Researcher: The target is human D-dopachrome decarboxylase: PFLELDTNLPANRVPAGLEKRLCAAAASILGKPADRVNVTVRPGLAMALSGSTEPCAQLSISSIGVVGTAEDNRSHSAHFFEFLTKELALGQDRILIRFFPLESWQIGKIGTVMTFL

The starting minibinder is: GPPLERVFLRENGWDVEVEFLSERRLREGDRIFRVRLRLRRGDRVRVARAEAISPADEPVDYAALAEKVAEIVFYGY

A model of the two together, with the target as the first chain:
Amino acid sequence: PFLELDTNLPANRVPAGLEKRLCAAAASILGKPADRVNVTVRPGLAMALSGSTEPCAQLSISSIGVVGTAEDNRSHSAHFFEFLTKELALGQDRILIRFFPLESWQIGKIGTVMTFL
Amino acid sequence: GPPLERVFLRENGWDVEVEFLSERRLREGDRIFRVRLRLRRGDRVRVARAEAISPADEPVDYAALAEKVAEIVFYGY
Repeated sequence: PFLELDTNLPANRVPAGLEKRLCAAAASILGKPADRVNVTVRPGLAMALSGSTEPCAQLSISSIGVVGTAEDNRSHSAHFFEFLTKELALGQDRILIRFFPLESWQIGKIGTVMTFL
Repeated sequence: GPPLERVFLRENGWDVEVEFLSERRLREGDRIFRVRLRLRRGDRVRVARAEAISPADEPVDYAALAEKVAEIVFYGY
């Protein structure tokens, strides 16, 4: 899984070690090995969410086989919202999550795509 | 239409049906299959899509291909 967390919170308001805790949380929530989870955290961004520049965050989640249905994504959303509201001290109305189902041909690795590996 | 082939397996506590939906040939002669996995554990259902490659000039081993794509779905990205 690939997780990208964008926030307009300044870097000093993002808890230290968040990237590692998000890796562990995502592995548990998505049911994937922790060493297959890649996390990027981008603080201090210029952002507007739902028309407001108040503190907010957006999480993008890309993965093979685990984000392909509304029912699965509803469960994932509930767990990731619980994690993010706790870690970032943000209200639920200041967070959005996007899910991107991936297939093997959409992941480049070692100069090729996963289809050929 | 019906799949080209269907393989059933069990992995990580899930029942997995692997359907080989279509194939095409690469320029080197290898066969590439579009594959759909349907996974069930109790009342939980998941669907995934993948591709599988069978080498040119070898018989297609659907069971081995199905195991490989299931590994990607469970233990990949």

Modeller: Every structure and binding effect discussed here is computed, not measured.

Researcher: What does L26M/V73E/Y75F do to the binder?

Modeller: It ranks far worse. Originally, L26 rests against target F116, while V73 and Y75 make backbone hydrogen bonds with target K32 and R36. The candidate cannot be placed reliably, so no single mutation can be blamed.

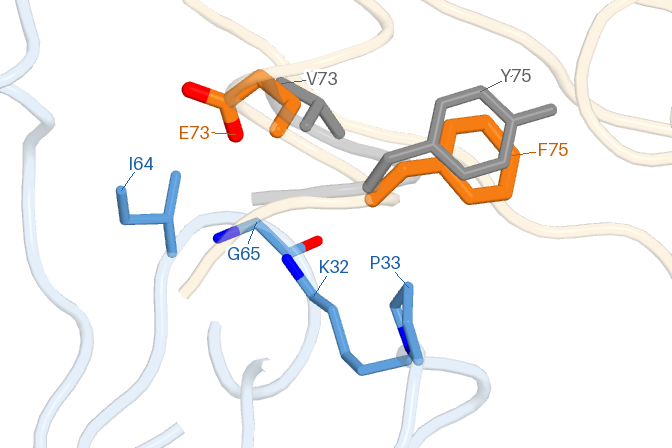
V73E/Y75F near target K32 and P33, with old side chains gray, new ones orange and target residues blue. In every panel, a dashed line is a polar contact in that particular model; some don't hold up in repeat predictions, and the text doesn't count them.

Researcher: And V47L/R49Y/Y77Q?

Modeller: The ranking is essentially unchanged, so the parent sequence stays. Position 47 remains peripheral, and Y49 still meets target E103. Q77 keeps tyrosine's contacts with target F2, I107 and M114, losing target R36 and K109 but hydrogen-bonding to target N38, which may compensate.

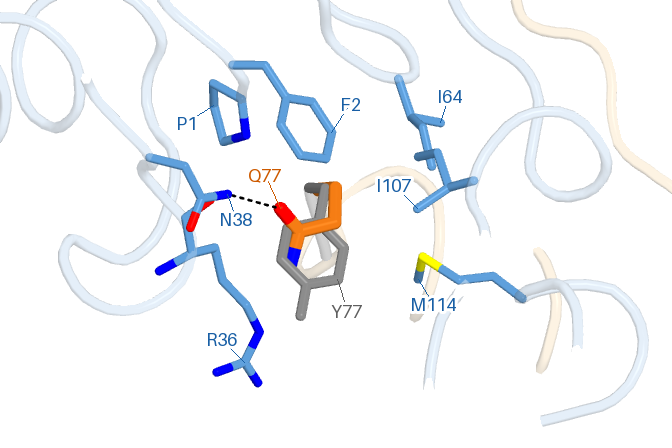
Y77Q among target F2, N38, I107 and M114.

Researcher: What about K68F/G76Y/Y77L?

Modeller: By the model, it is far less likely to bind. Leucine lacks the hydroxyl Y77 can offer target K109, and two lightly engaged positions gain rings. Without a dependable structure, the cause stays open.

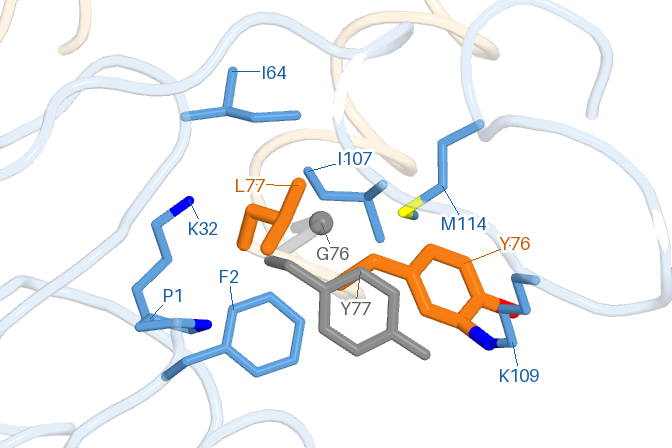
G76Y/Y77L near target F2, K32, K109 and M114.

Researcher: How does V45H/A48S/G76Y fare?

Modeller: It ranks better and becomes the parent sequence. Where glycine only grazed the surface, Y76 lies against target R36 and M114 and makes a backbone hydrogen bond with target K32. Y77 adds a backbone bond to target I64. Positions 45 and 48 remain marginal, so Y76 is a plausible, though unisolated, contributor.

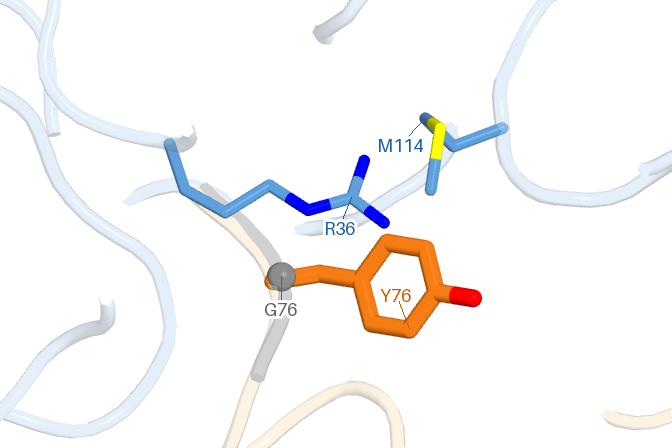
G76Y beside target R36 and M114.

Researcher: What happens with S48A/I53A/Y76G?

Modeller: It ranks about level and is not kept. Glycine gives up the ring's contacts, and A53 loses target T115. Binder I32 and I72 gain contacts with target F116 and M114, perhaps offsetting this.

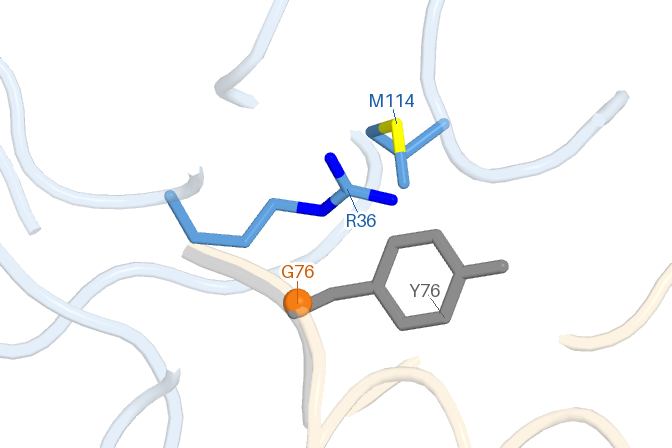
Y76G beside target R36 and M114.

Researcher: And V60P/Y76G/Y77N?

Modeller: That ranks worse. Position 60 stays off the interface, but both terminal rings disappear, and N77 loses target I107, K109 and I64. Asparagine may be too short for this site.

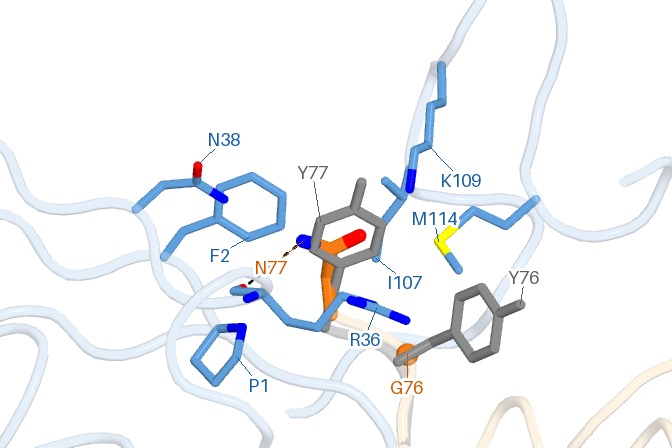
Y76G/Y77N near target R36, I107 and K109.

Researcher: What does E51Q/Y76V give?

Modeller: Binding is less likely, by the model. Q51 preserves glutamate's contacts with target W105 and T115, whereas V76 loses target R36 and M114. Valine, branched close to the backbone, may fit this loop poorly.

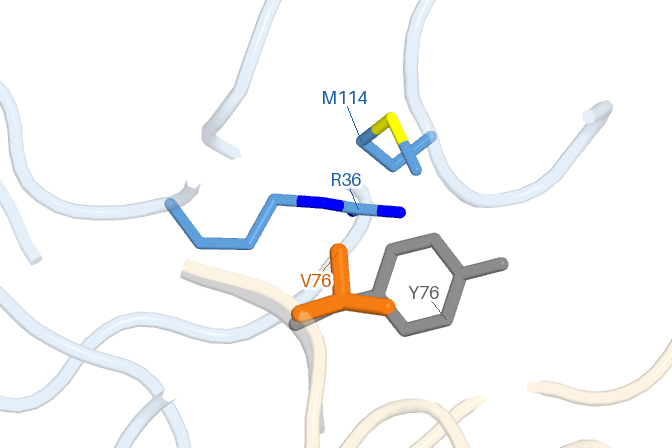
Y76V beside target R36 and M114.

Researcher: How about H45I/I53K/Y77N?

Modeller: It ranks far worse, with no trustworthy placement. A charge replaces the isoleucine against target T115 and F116, and Y77 loses its ring. Either could disrupt nonpolar packing.

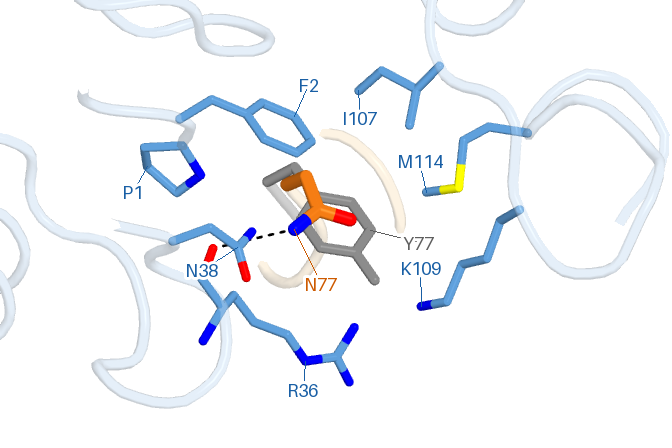
Y77N among target F2, I107 and M114.

Researcher: And R46Y/R49Y/Y77E?

Modeller: The model finds this far less likely to bind and settles on no complex. Tyrosine cannot replace R46's salt bridge to target D72, and glutamate brings charge to a position with several nonpolar neighbours. Both are possible causes.

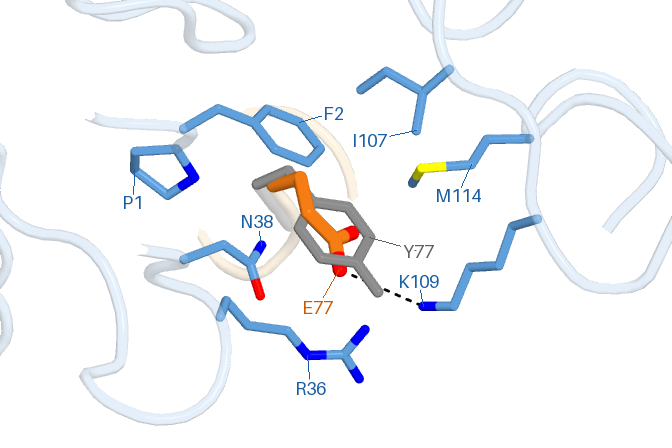
Y77E among target F2, I107, K109 and M114.

Researcher: What comes of H45V/Y76D?

Modeller: It ranks better, and both mutations enter the parent sequence. V45 stays peripheral. D76 retains target K32 and M114 and turns simple contact with target R36 into a salt bridge. That charge pairing may outweigh Y77's lost hydrogen bond to target K109.

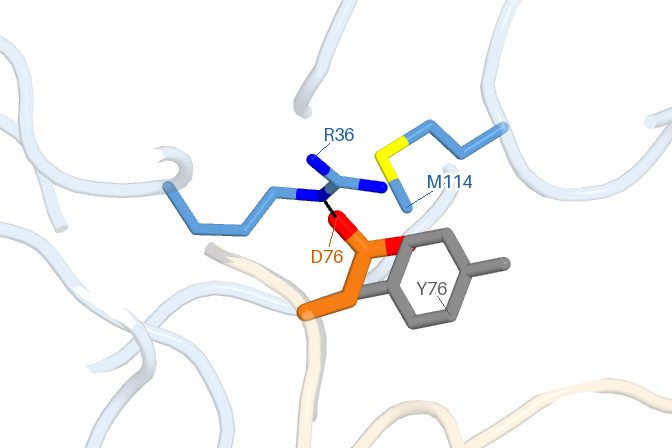
Y76D beside target R36 and M114.

Researcher: What about E11A/I53A/V60I?

Modeller: This candidate ranks worse. Positions 11 and 60 lie outside the interface, and A53 still reaches target T115 and F116. Binder R44 loses its salt bridge to target D72, but the mutated residues' own contacts do not explain the decline.

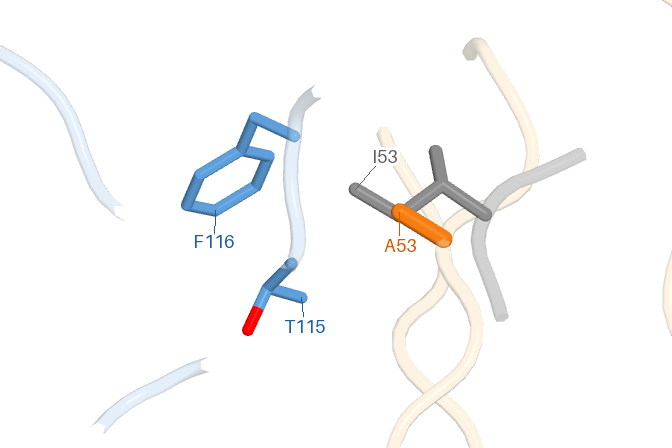
I53A beside target T115 and F116.

Researcher: And R44H/V73E/D76W?

Modeller: By the model, it is less likely to bind. E73 gains target I64, and W76 lies against target R36 and M114, but the salt bridges from positions 44 and 76 vanish. Added bulk seems a poor substitute for them.

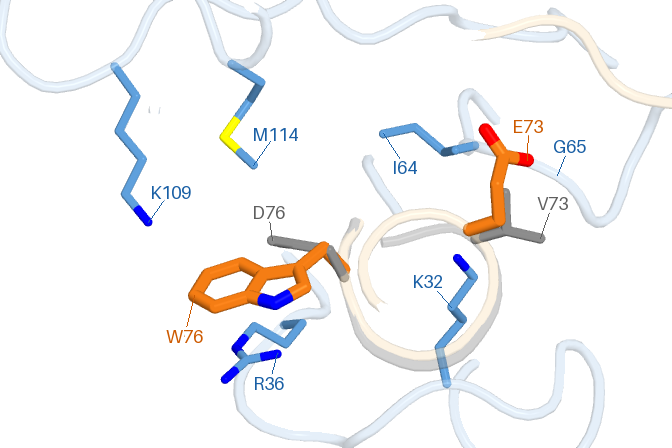
V73E/D76W near target R36, I64 and M114.

Researcher: How does I32T/R44Y/I53F do?

Modeller: It ranks worse. T32 only skims the surface, Y44 forfeits the bridge to target D72, and F53 keeps target F116 but loses target T115. Either loss along this strand could matter.

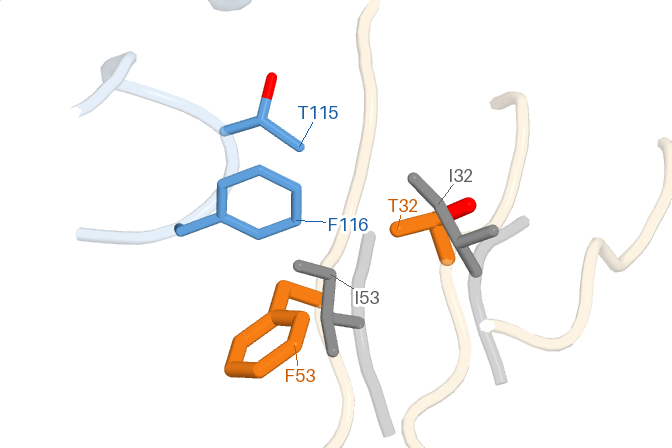
I32T/I53F beside target T115 and F116.

Researcher: What does L39R/D76G do?

Modeller: It ranks far worse. Unlike leucine, R39 reaches the target, hydrogen-bonding to its G65 backbone. However, G76 loses target R36 and M114, and Y77 loses its backbone bond to target I64, apparently outweighing the gain.

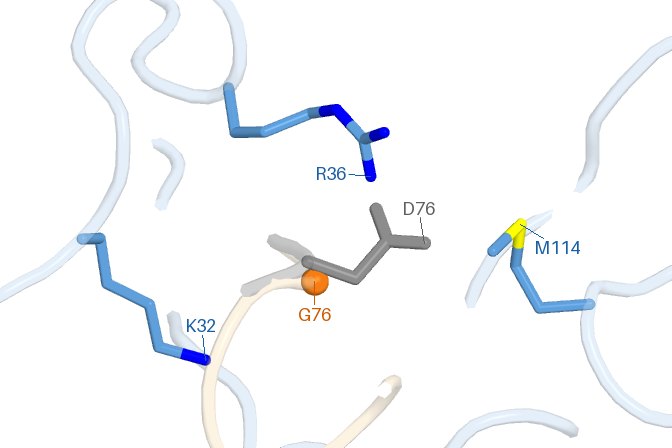
D76G near target K32, R36 and M114.

Researcher: And L26D/A56R/Y77F?

Modeller: The model makes binding less likely. F77 keeps the parent tyrosine's contacts, and R56 has no steady partner. D26 puts a charge near target F116, which may be unfavorable, but the contacts give no clear answer.

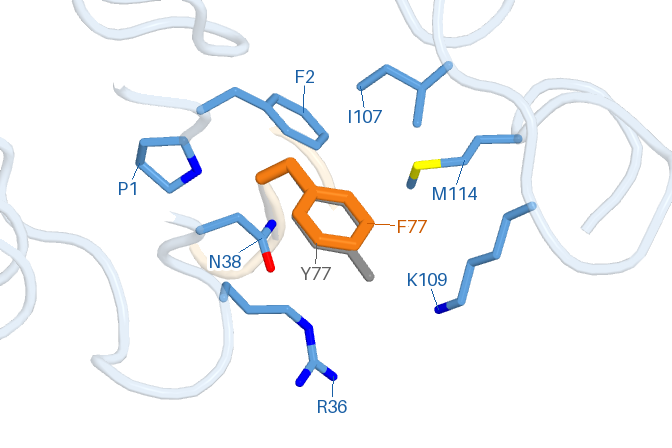
Y77F among target F2, R36, I107 and M114.

Researcher: What about S48A/Y77N?

Modeller: That ranks far worse. Position 48 hardly engages either way. N77 gains a hydrogen bond to target N38 but loses target R36 and M114, suggesting that the bond cannot replace the ring's broad contact.

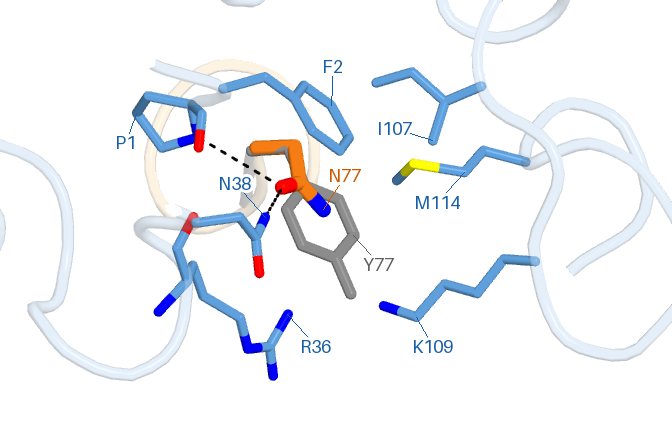
Y77N among target R36, N38 and M114.

Researcher: How does V45N/V73Y/D76I fare?

Modeller: It is far less likely to bind, by the model. N45 stays marginal, and Y73 adds contacts with target G65 and V66. Yet I76 loses target R36 and M114, and R44 parts from target D72. The lost salt bridges may dominate.

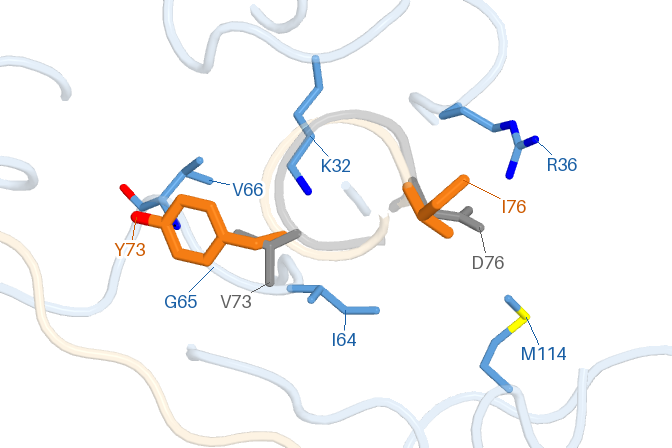
V73Y/D76I near target R36, G65, V66 and M114.

Researcher: And I53S/F74D?

Modeller: It ranks far worse and yields no reliable arrangement. Serine removes the nonpolar bulk facing target T115 and F116, while aspartate replaces a helix ring that brushed target P33. The damage could be to the interface or the fold.

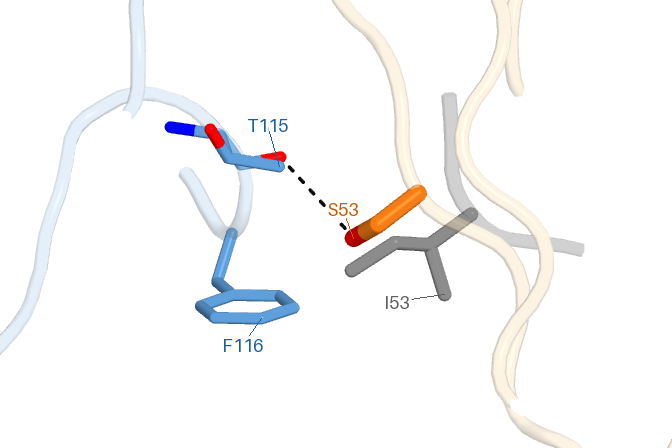
I53S beside target T115 and F116.

Researcher: What does L39R/S48Q/D76G do?

Modeller: It ranks better and becomes the parent sequence. R39 again bonds to the backbone of target G65, and G76 again drops the salt bridge. Where serine made only glancing contact, Q48 nestles against target I64 and G65 and hydrogen-bonds to the backbones of target G65 and L102. Since L39R/D76G alone ranks far worse, S48Q makes the difference in this background, probably because its longer side chain brings an amide within reach.

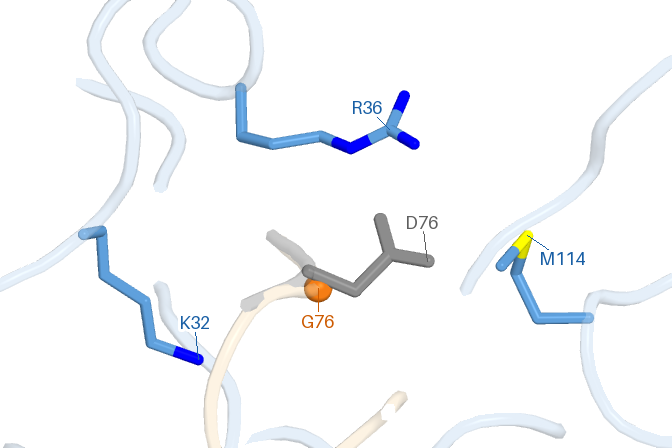
D76G near target K32, R36 and M114.

Researcher: Which design is best overall?

Modeller: That candidate, which ranks far better than the start, with a moderately confident predicted interface. Its net mutations are L39R/A48Q: GPPLERVFLRENGWDVEVEFLSERRLREGDRIFRVRLRRRRGDRVRVQRAEAISPADEPVDYAALAEKVAEIVFYGY

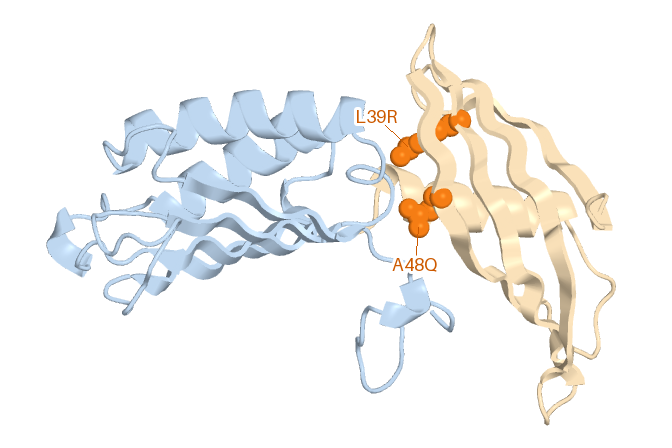
The final complex, with the target pale blue, the binder pale orange and the L39R/A48Q side chains as orange spheres.

Researcher: What does this target want from a binder?

Modeller: The predictions favor long polar side chains that reach its backbone around G65 and L102: glutamine at binder position 48, alongside arginine at 39. They favor tyrosine at 77 against target F2, R36, I107 and M114, although glutamine is tolerated in one combination. Arginines at 44 and 46 pair with target D72, and isoleucine at 53 covers target T115 and F116.

Binder positions 73 and 76 hold target K32 through backbone hydrogen bonds. The side chain at 76 depends on context: aspartate pairs with target R36, tyrosine lies against it, and glycine suffices alongside R39 and Q48.

The predictions discourage asparagine, leucine or glutamate at 77, valine or isoleucine at 76, polar residues at 53, and removing the arginines facing target D72. Those warnings come from combined mutations, so each remains an inference.